# Side-chain changes in a minibinder against a Knr4/Smi1-like protein

The target, a bacterial Knr4/Smi1-like domain-containing protein: MQELIDEIRAADQSGAYPSELPTEAQLVEVEELILIPMPSDLRAFQLTVSNVICGSLEPVTISDPYLHTYLPEVAATAWSLGLPREFIPICQNGDNFYFISQEGEIGYWQGQEDLVPEWDTIWDWASEVWMQS

The starting design, a 67-residue minibinder: QSVREQIEAARELMAAIERRGLTEYPHVRKVYDHFVELLRLLEAGEISEEEFEQFETAYRILRRYVR

Folding the sequences together gives this model.
């Protein structure tokens, strides 16, 4: 896990314009807005690599409510489109969403009724999908 | 994408950011001010390769606020 975090951070393309990682207080504030707990791996992801710009995919963010990736806004969109409320979107891709279950597993939702996890952790998803995007 | 098209896209992005008042936020202000300077260099044909890369990065970052 730490080796992957270091690899993700090394891939950052922010250049001269790094942004800040969220604080734990900001994580609590977002949980209050969405009314569902963040799985521990999502919290770890947000605290360590959520300010990284890499690939073409843009995972959800917490620290800046003005980004189009702001988690409460992305979640409101996904839930209004029919993503079941127990799932939290972690990345929007067009009209589709990568999501995390409360058990920490990751799936890809394209509007289907059966949501089957495809990655065991957000870290597997980051390595296999996000960094490869 | 031609330089003319890049300049037009940059101007449209600047207008969108100004219209929404996004430069009130310090991080956006910092990136925006540098972007404006880099755009002037691009328009003047005085931009270095390194500065052009910074222009493209700033553009990508600023777009995240208007999409």
């Amino acid at each position: 896990m730490q080796e992957l975090i270091d690899e993700i951070r090394a891939a950052d393309q922010s250049g001269a314009y790094p942004s800040e990682l969220p604080t734990e207080a900001q994580l609590v504030e977002v949980e209050e807005l969405i009314l569902i707990p963040m799985p521990s791996d999502l919290r770890a992801f947000q605290l360590t690599v959520s300010n990284v710009i890499c690939g073409s995919l843009e995972p959800v963010t917490i620290s800046d409510p003005y980004l189009h990736t702001y988690l409460p806004e992305v979640a409101a969109t996904a839930w209004s489109l029919g993503l079941p409320r127990e799932f939290i979107p972690i990345c929007q891709n067009g009209d589709n969403f990568y999501f995390i279950s409360q058990e920490g597993e990751i799936g890809y939702w394209q509007g289907q009724e059966d949501l089957v996890p495809e990655w065991d952790t957000i870290w597997d998803w980051a390595s296999e999908v996000w960094m490869q995007s | 994408q031609s330089v003319r098209e890049q300049i037009e896209a940059a101007r449209e992005l600047m207008a969108a950011i100004e219209r929404r008042g996004l430069t009130e936020y310090p991080h956006v202000r910092k990136v925006y001010d540098h972007f404006v300077e880099l755009l002037r260099l691009l328009e003047a044909g005085e931009i270095s390769e390194e500065e052009f890369e910074q222009f493209e990065t700033a553009y990508r970052i600023l777009r995240r606020y208007v999409r």

The site is made of target loops spanning Q13 to S19, I53 to E58, and T61 to T69. Binder helices 2 and 3 gather around target Y17, while the end of helix 3 and nearby loops meet target E58, D64, Y66, L67 and H68. Nothing here is measured: every structure and outcome is a computed prediction. Each mutant is built on and compared with the current lead, initially the starting design.

## H27F

Binder H27, in helix 2, only grazes target Y17, P18 and S19. With H27F, predicted affinity stays about where it was. The phenyl ring rests more fully against these residues, but the added contact brings no evident benefit, and the change is not kept.

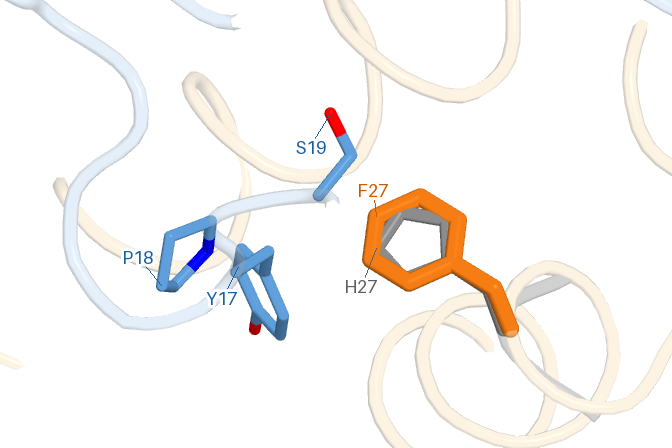
H27F beside target Y17, P18 and S19, with the old side chain gray, the new one orange and target residues blue. Throughout, dashed lines are the polar contacts of just the one model drawn; a bond that most other predictions lack is treated as absent in the text.

## R64K

Binder R64, in helix 3, lies against target I53, forms a salt bridge with E58 and hydrogen-bonds to H68 through its backbone. R64K seems to hurt predicted binding. Lysine keeps the salt bridge but leaves I53 for L67 and H68, suggesting that positive charge alone does not replace arginine's longer, flat-ended side chain.

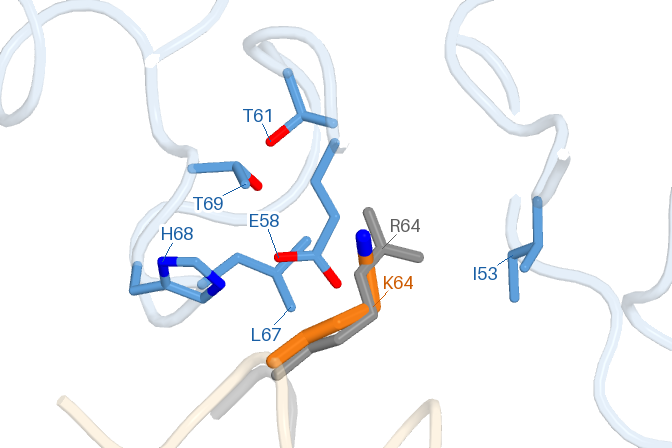
R64K among target I53, E58, L67 and H68.

## Y65H

Binder Y65, in helix 3, hydrogen-bonds to target D64 and nestles against D64, Y66 and L67. The Y65H mutant falls far short of the current lead in predicted binding. It cannot be placed reliably on the target, so its contacts are unknown. The smaller ring may be unable to span this loop.

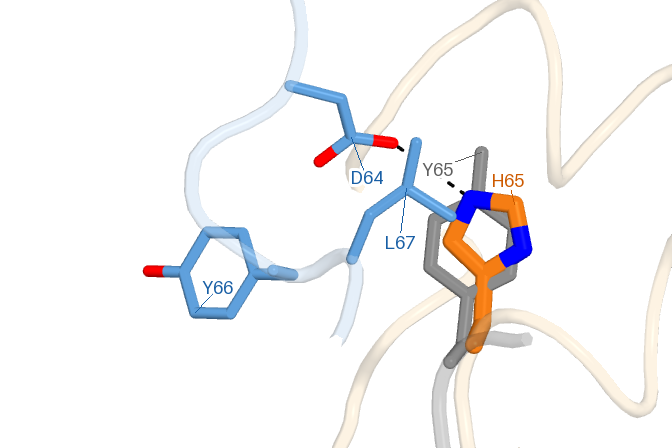
Y65H near target D64, Y66 and L67.

## Y25H

Binder Y25, in the loop before helix 2, leans on target Y66. Y25H likely favors complex formation, according to the prediction, and the mutant becomes the current lead. Histidine still meets Y66 and now also sits against D64 and hydrogen-bonds to it. A compact ring with an NH donor plausibly suits this pairing of aromatic and acidic neighbors.

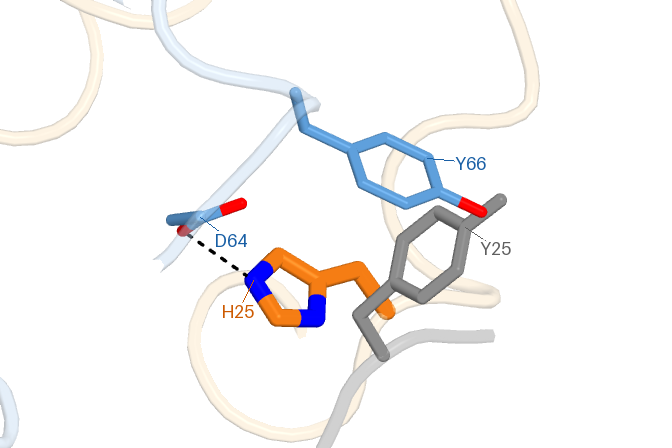
Y25H beside target D64 and Y66.

## H25K+Q54H

Binder H25 engages target D64 and Y66, while Q54, in helix 3, just brushes target Y17. H25K+Q54H weakens predicted binding. K25 touches D64 but loses the hydrogen bond and the Y66 contact, and H54 only skims target A16 and Y17. The losses at position 25 are a plausible cause, though this mutant does not separate the changes.

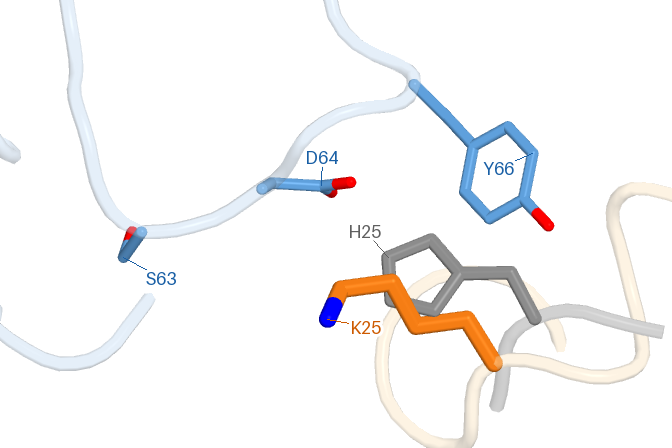
H25K near target S63, D64 and Y66.

## H27N+R60I

In the current lead, binder H27 rests on target Y17. Binder R60, in helix 3, lies along target I53 and hydrogen-bonds to Q13 and the G55 backbone. With H27N+R60I, computed affinity is essentially unchanged, and neither change is kept.

N27 now hydrogen-bonds to target D64. I60 lacks arginine's hydrogen bonds and scarcely reaches I53, which binder R64 also leaves. A gain may offset a loss, or these contacts may matter little.

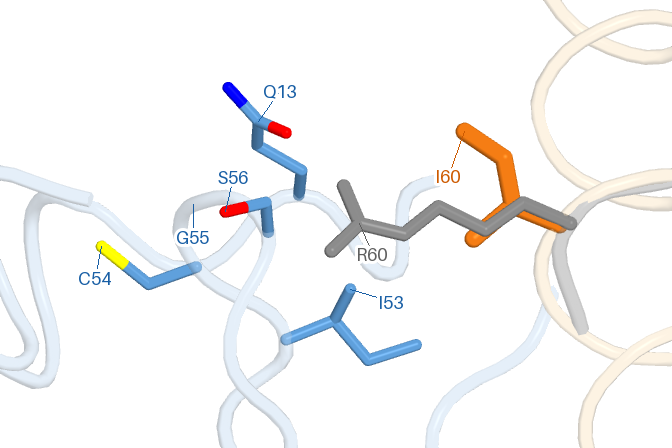
R60I beside target Q13, I53 and G55.

## Q54N

Binder Q54 makes only glancing contact with target Y17. Q54N seems to help predicted binding and joins Y25H in the current lead. Asparagine, shorter by a methylene, settles against Y17. It may fit the ring better while keeping a polar amide at this position.

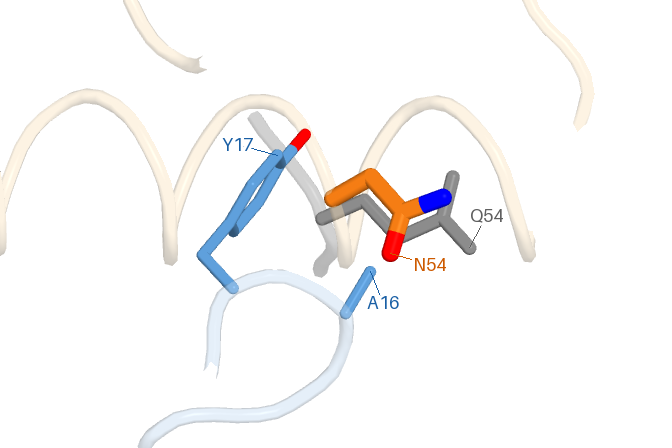
Q54N beside target A16 and Y17.

## H25K

Binder H25 hydrogen-bonds to target D64 and sits against both D64 and Y66. Carrying H25K alone, the binder is predicted to underperform the current lead. Lysine touches both residues but makes no hydrogen bond. A flexible positive side chain near the aspartate is apparently no substitute for a well-placed ring donor.

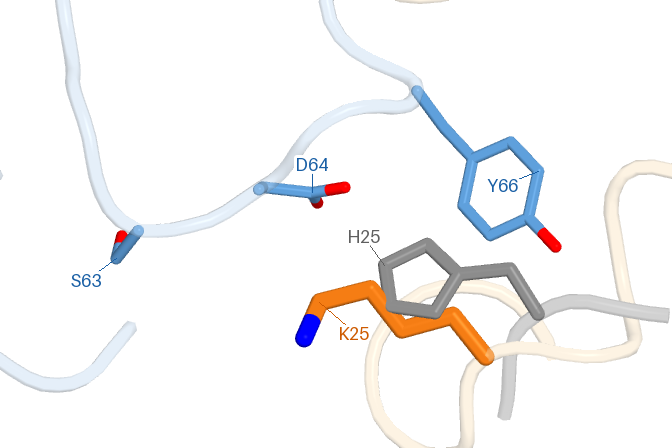
H25K with target S63, D64 and Y66.

## H25F

This change puts a nonpolar ring where binder H25 meets target D64 and Y66. In the model, H25F disfavors complex formation. Phenylalanine retains only the Y66 contact. Binder L22 gains contact with Y66 and binder H27 hydrogen-bonds to D64, but these gains apparently do not make up for the lost histidine.

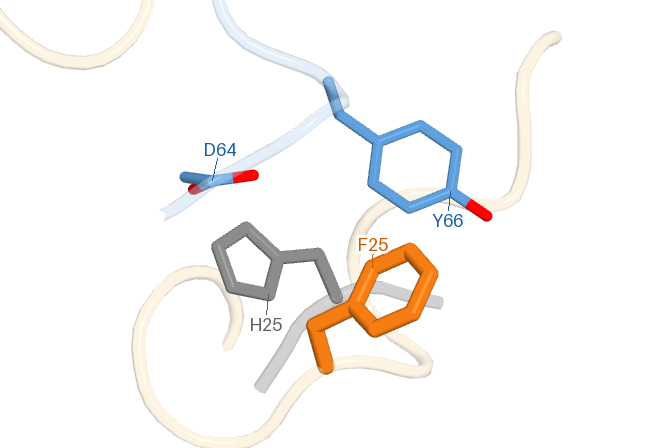
H25F beside target D64 and Y66.

## H25Y

Here the starting tyrosine replaces binder H25, the partner of target D64 and Y66. H25Y weakens modelled binding. Tyrosine again contacts only Y66, which supports the inference that histidine's advantage involves D64, whether the binder carries Q54 or N54.

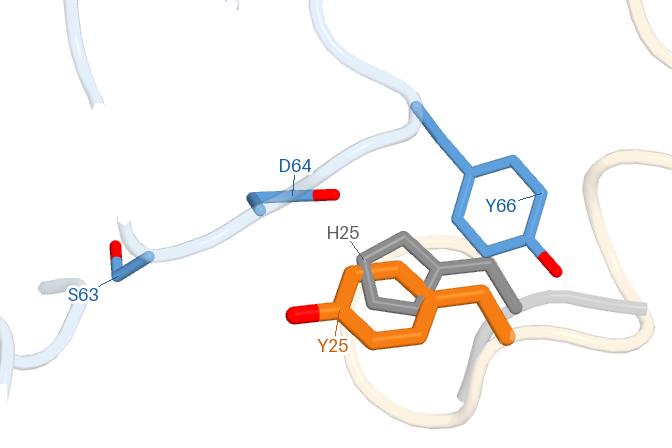
H25Y near target S63, D64 and Y66.

## R64K on Y25H+Q54N

Binder R64 still contacts target I53, pairs with E58 and makes a backbone hydrogen bond to H68. With R64K, predicted affinity falls. Lysine again trades I53 for L67 and H68 and keeps the backbone bond, but here it also loses the salt bridge. Since both lysine mutants fare worse, altered side-chain placement is a more consistent explanation than the salt bridge alone.

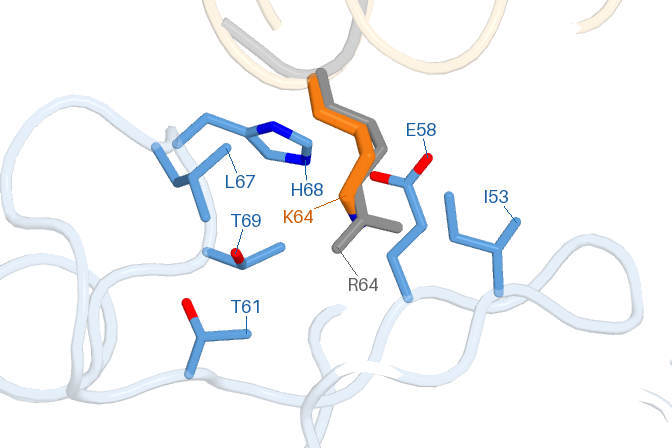
R64K with target I53, E58, L67 and H68.

## N54I

Binder N54 lies against target Y17. N54I appears to hurt binding in the prediction. Isoleucine also contacts Y17, as binder H27 now does, while binder T57 loses touch with target S14. Contact with Y17 is thus not sufficient, and the branched, nonpolar side chain may disturb the neighboring fit.

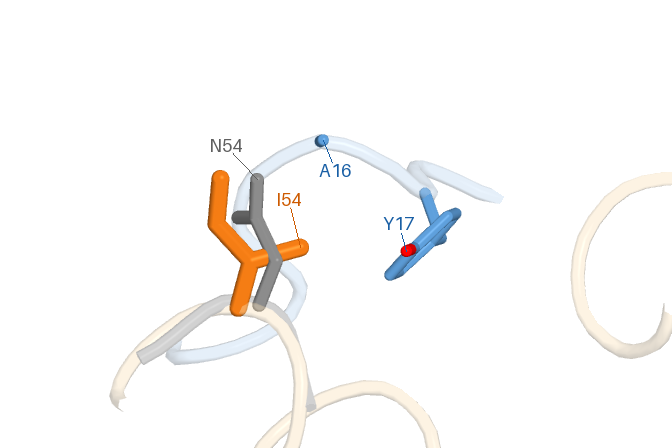
N54I beside target A16 and Y17.

## V31I+I61V

Binder V31, in helix 2, and I61, in helix 3, both touch target Y17, and I61 also reaches target I53. The V31I+I61V mutant outperforms the current lead in predicted binding and takes its place. Both new residues contact Y17, although V61 no longer reaches I53. Shifting bulk from one helix to the other may seat the tyrosine better, but neither change can be credited alone.

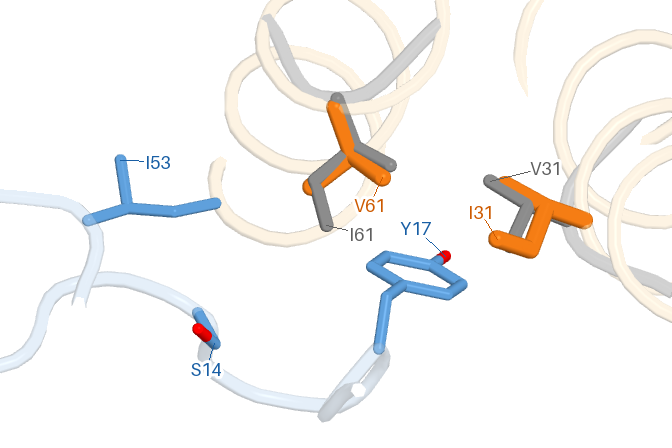
V31I+I61V around target S14, Y17 and I53.

## Y65F

Binder Y65 hydrogen-bonds to target D64 and lies across D64, Y66 and L67. Y65F, which removes only the hydroxyl, is predicted to disfavor complex formation. The ring stays against Y66 and L67 but loses D64, suggesting that the hydroxyl's bond to the carboxylate is valuable.

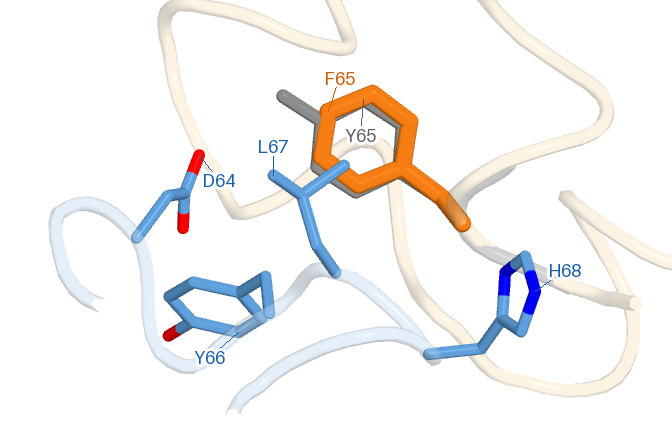
Y65F near target D64, Y66, L67 and H68.

## T57Y

Binder T57, in helix 3, fits against target S14 and Y17. T57Y weakens computed binding. Tyrosine additionally reaches target Q13 and G15, and binder V61 gains contact with I53. However, binder H25 loses its hydrogen bond to D64, R60 its contact with I53, and R64 its salt bridge with E58. The large ring probably shifts the binder at the expense of polar contacts elsewhere.

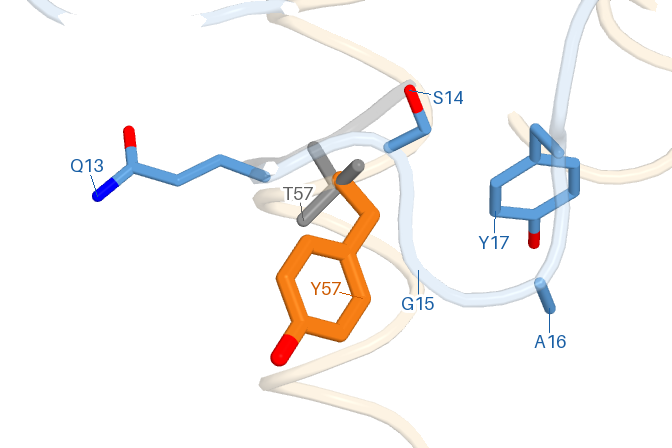
T57Y beside target Q13, S14, G15 and Y17.

## R67M

The binder's C-terminal R67 forms a salt bridge with target E58 and rests on H68. With R67M, expected affinity stays about the same, and arginine is retained. Methionine keeps the H68 contact without the salt bridge, which may be dispensable because binder R64 also pairs with E58.

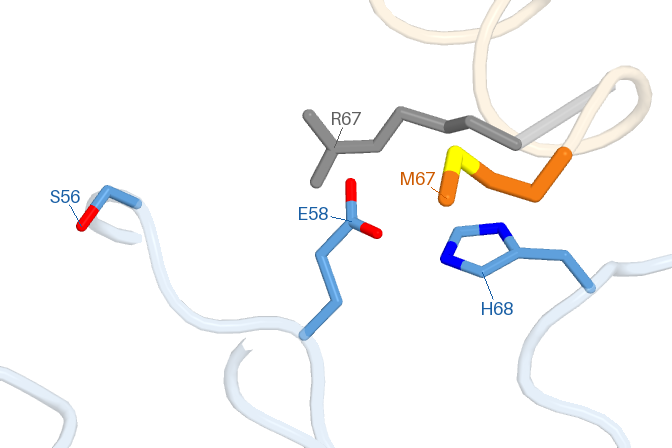
R67M near target S56, E58 and H68.

## H25N

An amide here replaces the ring of binder H25, which meets target D64 and Y66. H25N seems to hurt modelled binding. Asparagine preserves the hydrogen bond to D64 and the Y66 contact, but no longer fits closely against D64. Histidine's shape therefore appears to matter along with its hydrogen bond.

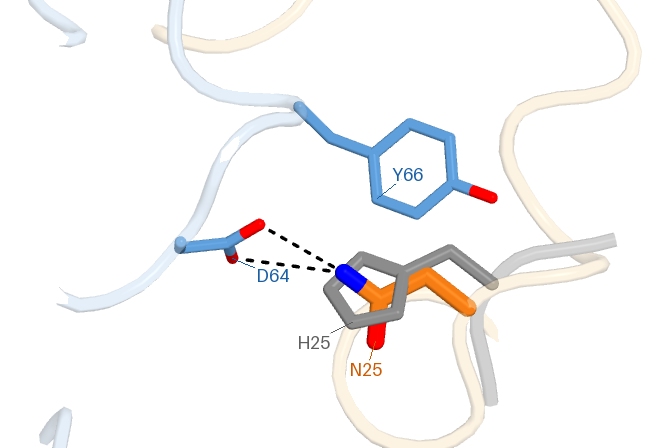
H25N beside target D64 and Y66.

## V61W

Binder V61 sits against target Y17. The V61W mutant is predicted to bind far less well than the current lead. No reliable arrangement of the complex emerges, so contacts cannot explain the result. Tryptophan is plausibly too large for the space beside Y17.

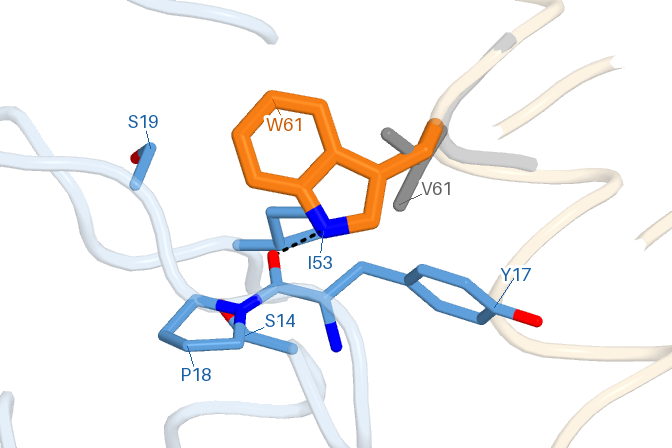
V61W among target S14, Y17, P18, S19 and I53.

## H25N+N54L

Binder H25 engages target D64 and Y66, and binder N54 rests on target Y17. H25N+N54L is predicted to disfavor complex formation strongly. N25 again keeps the D64 hydrogen bond and the Y66 contact, while L54 only grazes target A16 and Y17. The drop is larger than for H25N alone, suggesting that leucine adds a cost, at least in this combination.

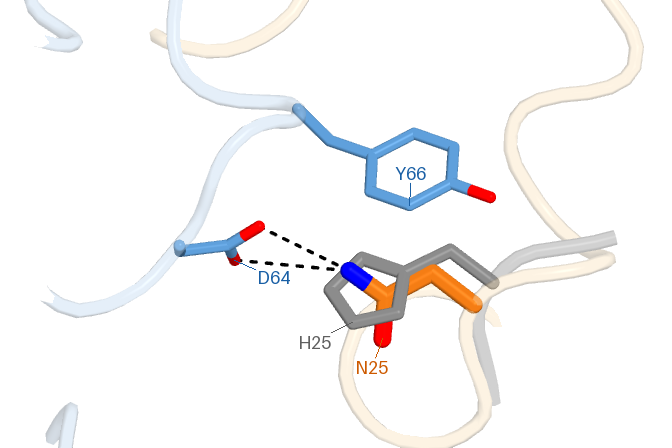
H25N with target D64 and Y66.

## Y25H+V31I+Q54N+I61V

The best design overall: QSVREQIEAARELMAAIERRGLTEHPHVRKIYDHFVELLRLLEAGEISEEEFENFETAYRVLRRYVR

Its predicted binding is far better than that of the starting design, and its interface is modelled with confidence.

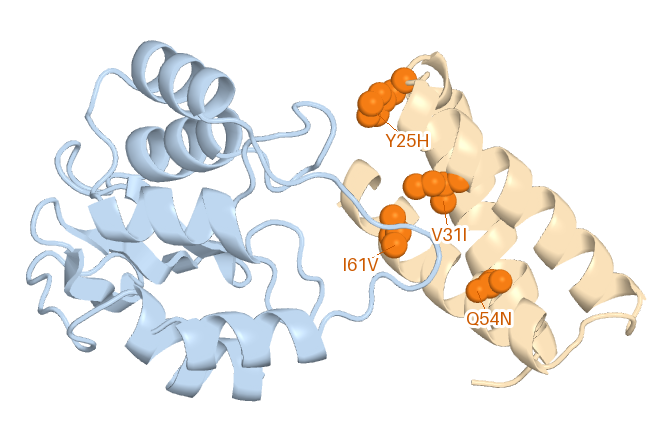
The final complex, with the target pale blue, the binder pale orange and side chains that differ from the start as orange spheres.

## What the predictions favor

Around target Y17, the predictions favor a close-fitting cradle of binder I31, H34, N54, T57, A58 and V61. Isoleucine at 31 and valine at 61 are supported as a pair, and the short amide of asparagine is preferred to glutamine or isoleucine at 54. H34, which hydrogen-bonds to Y17, and A58 are untested. Large aromatics at 57 and 61 are best avoided, even where they add contacts.

At target D64 and Y66, the predictions favor rings that can also donate a hydrogen bond: histidine at binder position 25 and tyrosine at 65. Lysine, asparagine, phenylalanine and tyrosine all do worse at 25, as do phenylalanine and especially histidine at 65.

Between target I53, E58 and H68, arginine is favored over lysine at binder position 64. Positions 27 and 67 appear more tolerant, and the role of R60 is unresolved because it is changed only alongside H27. Overall, the predictions favor modest side chains around target Y17 and well-placed donors at D64 over added bulk or charge alone.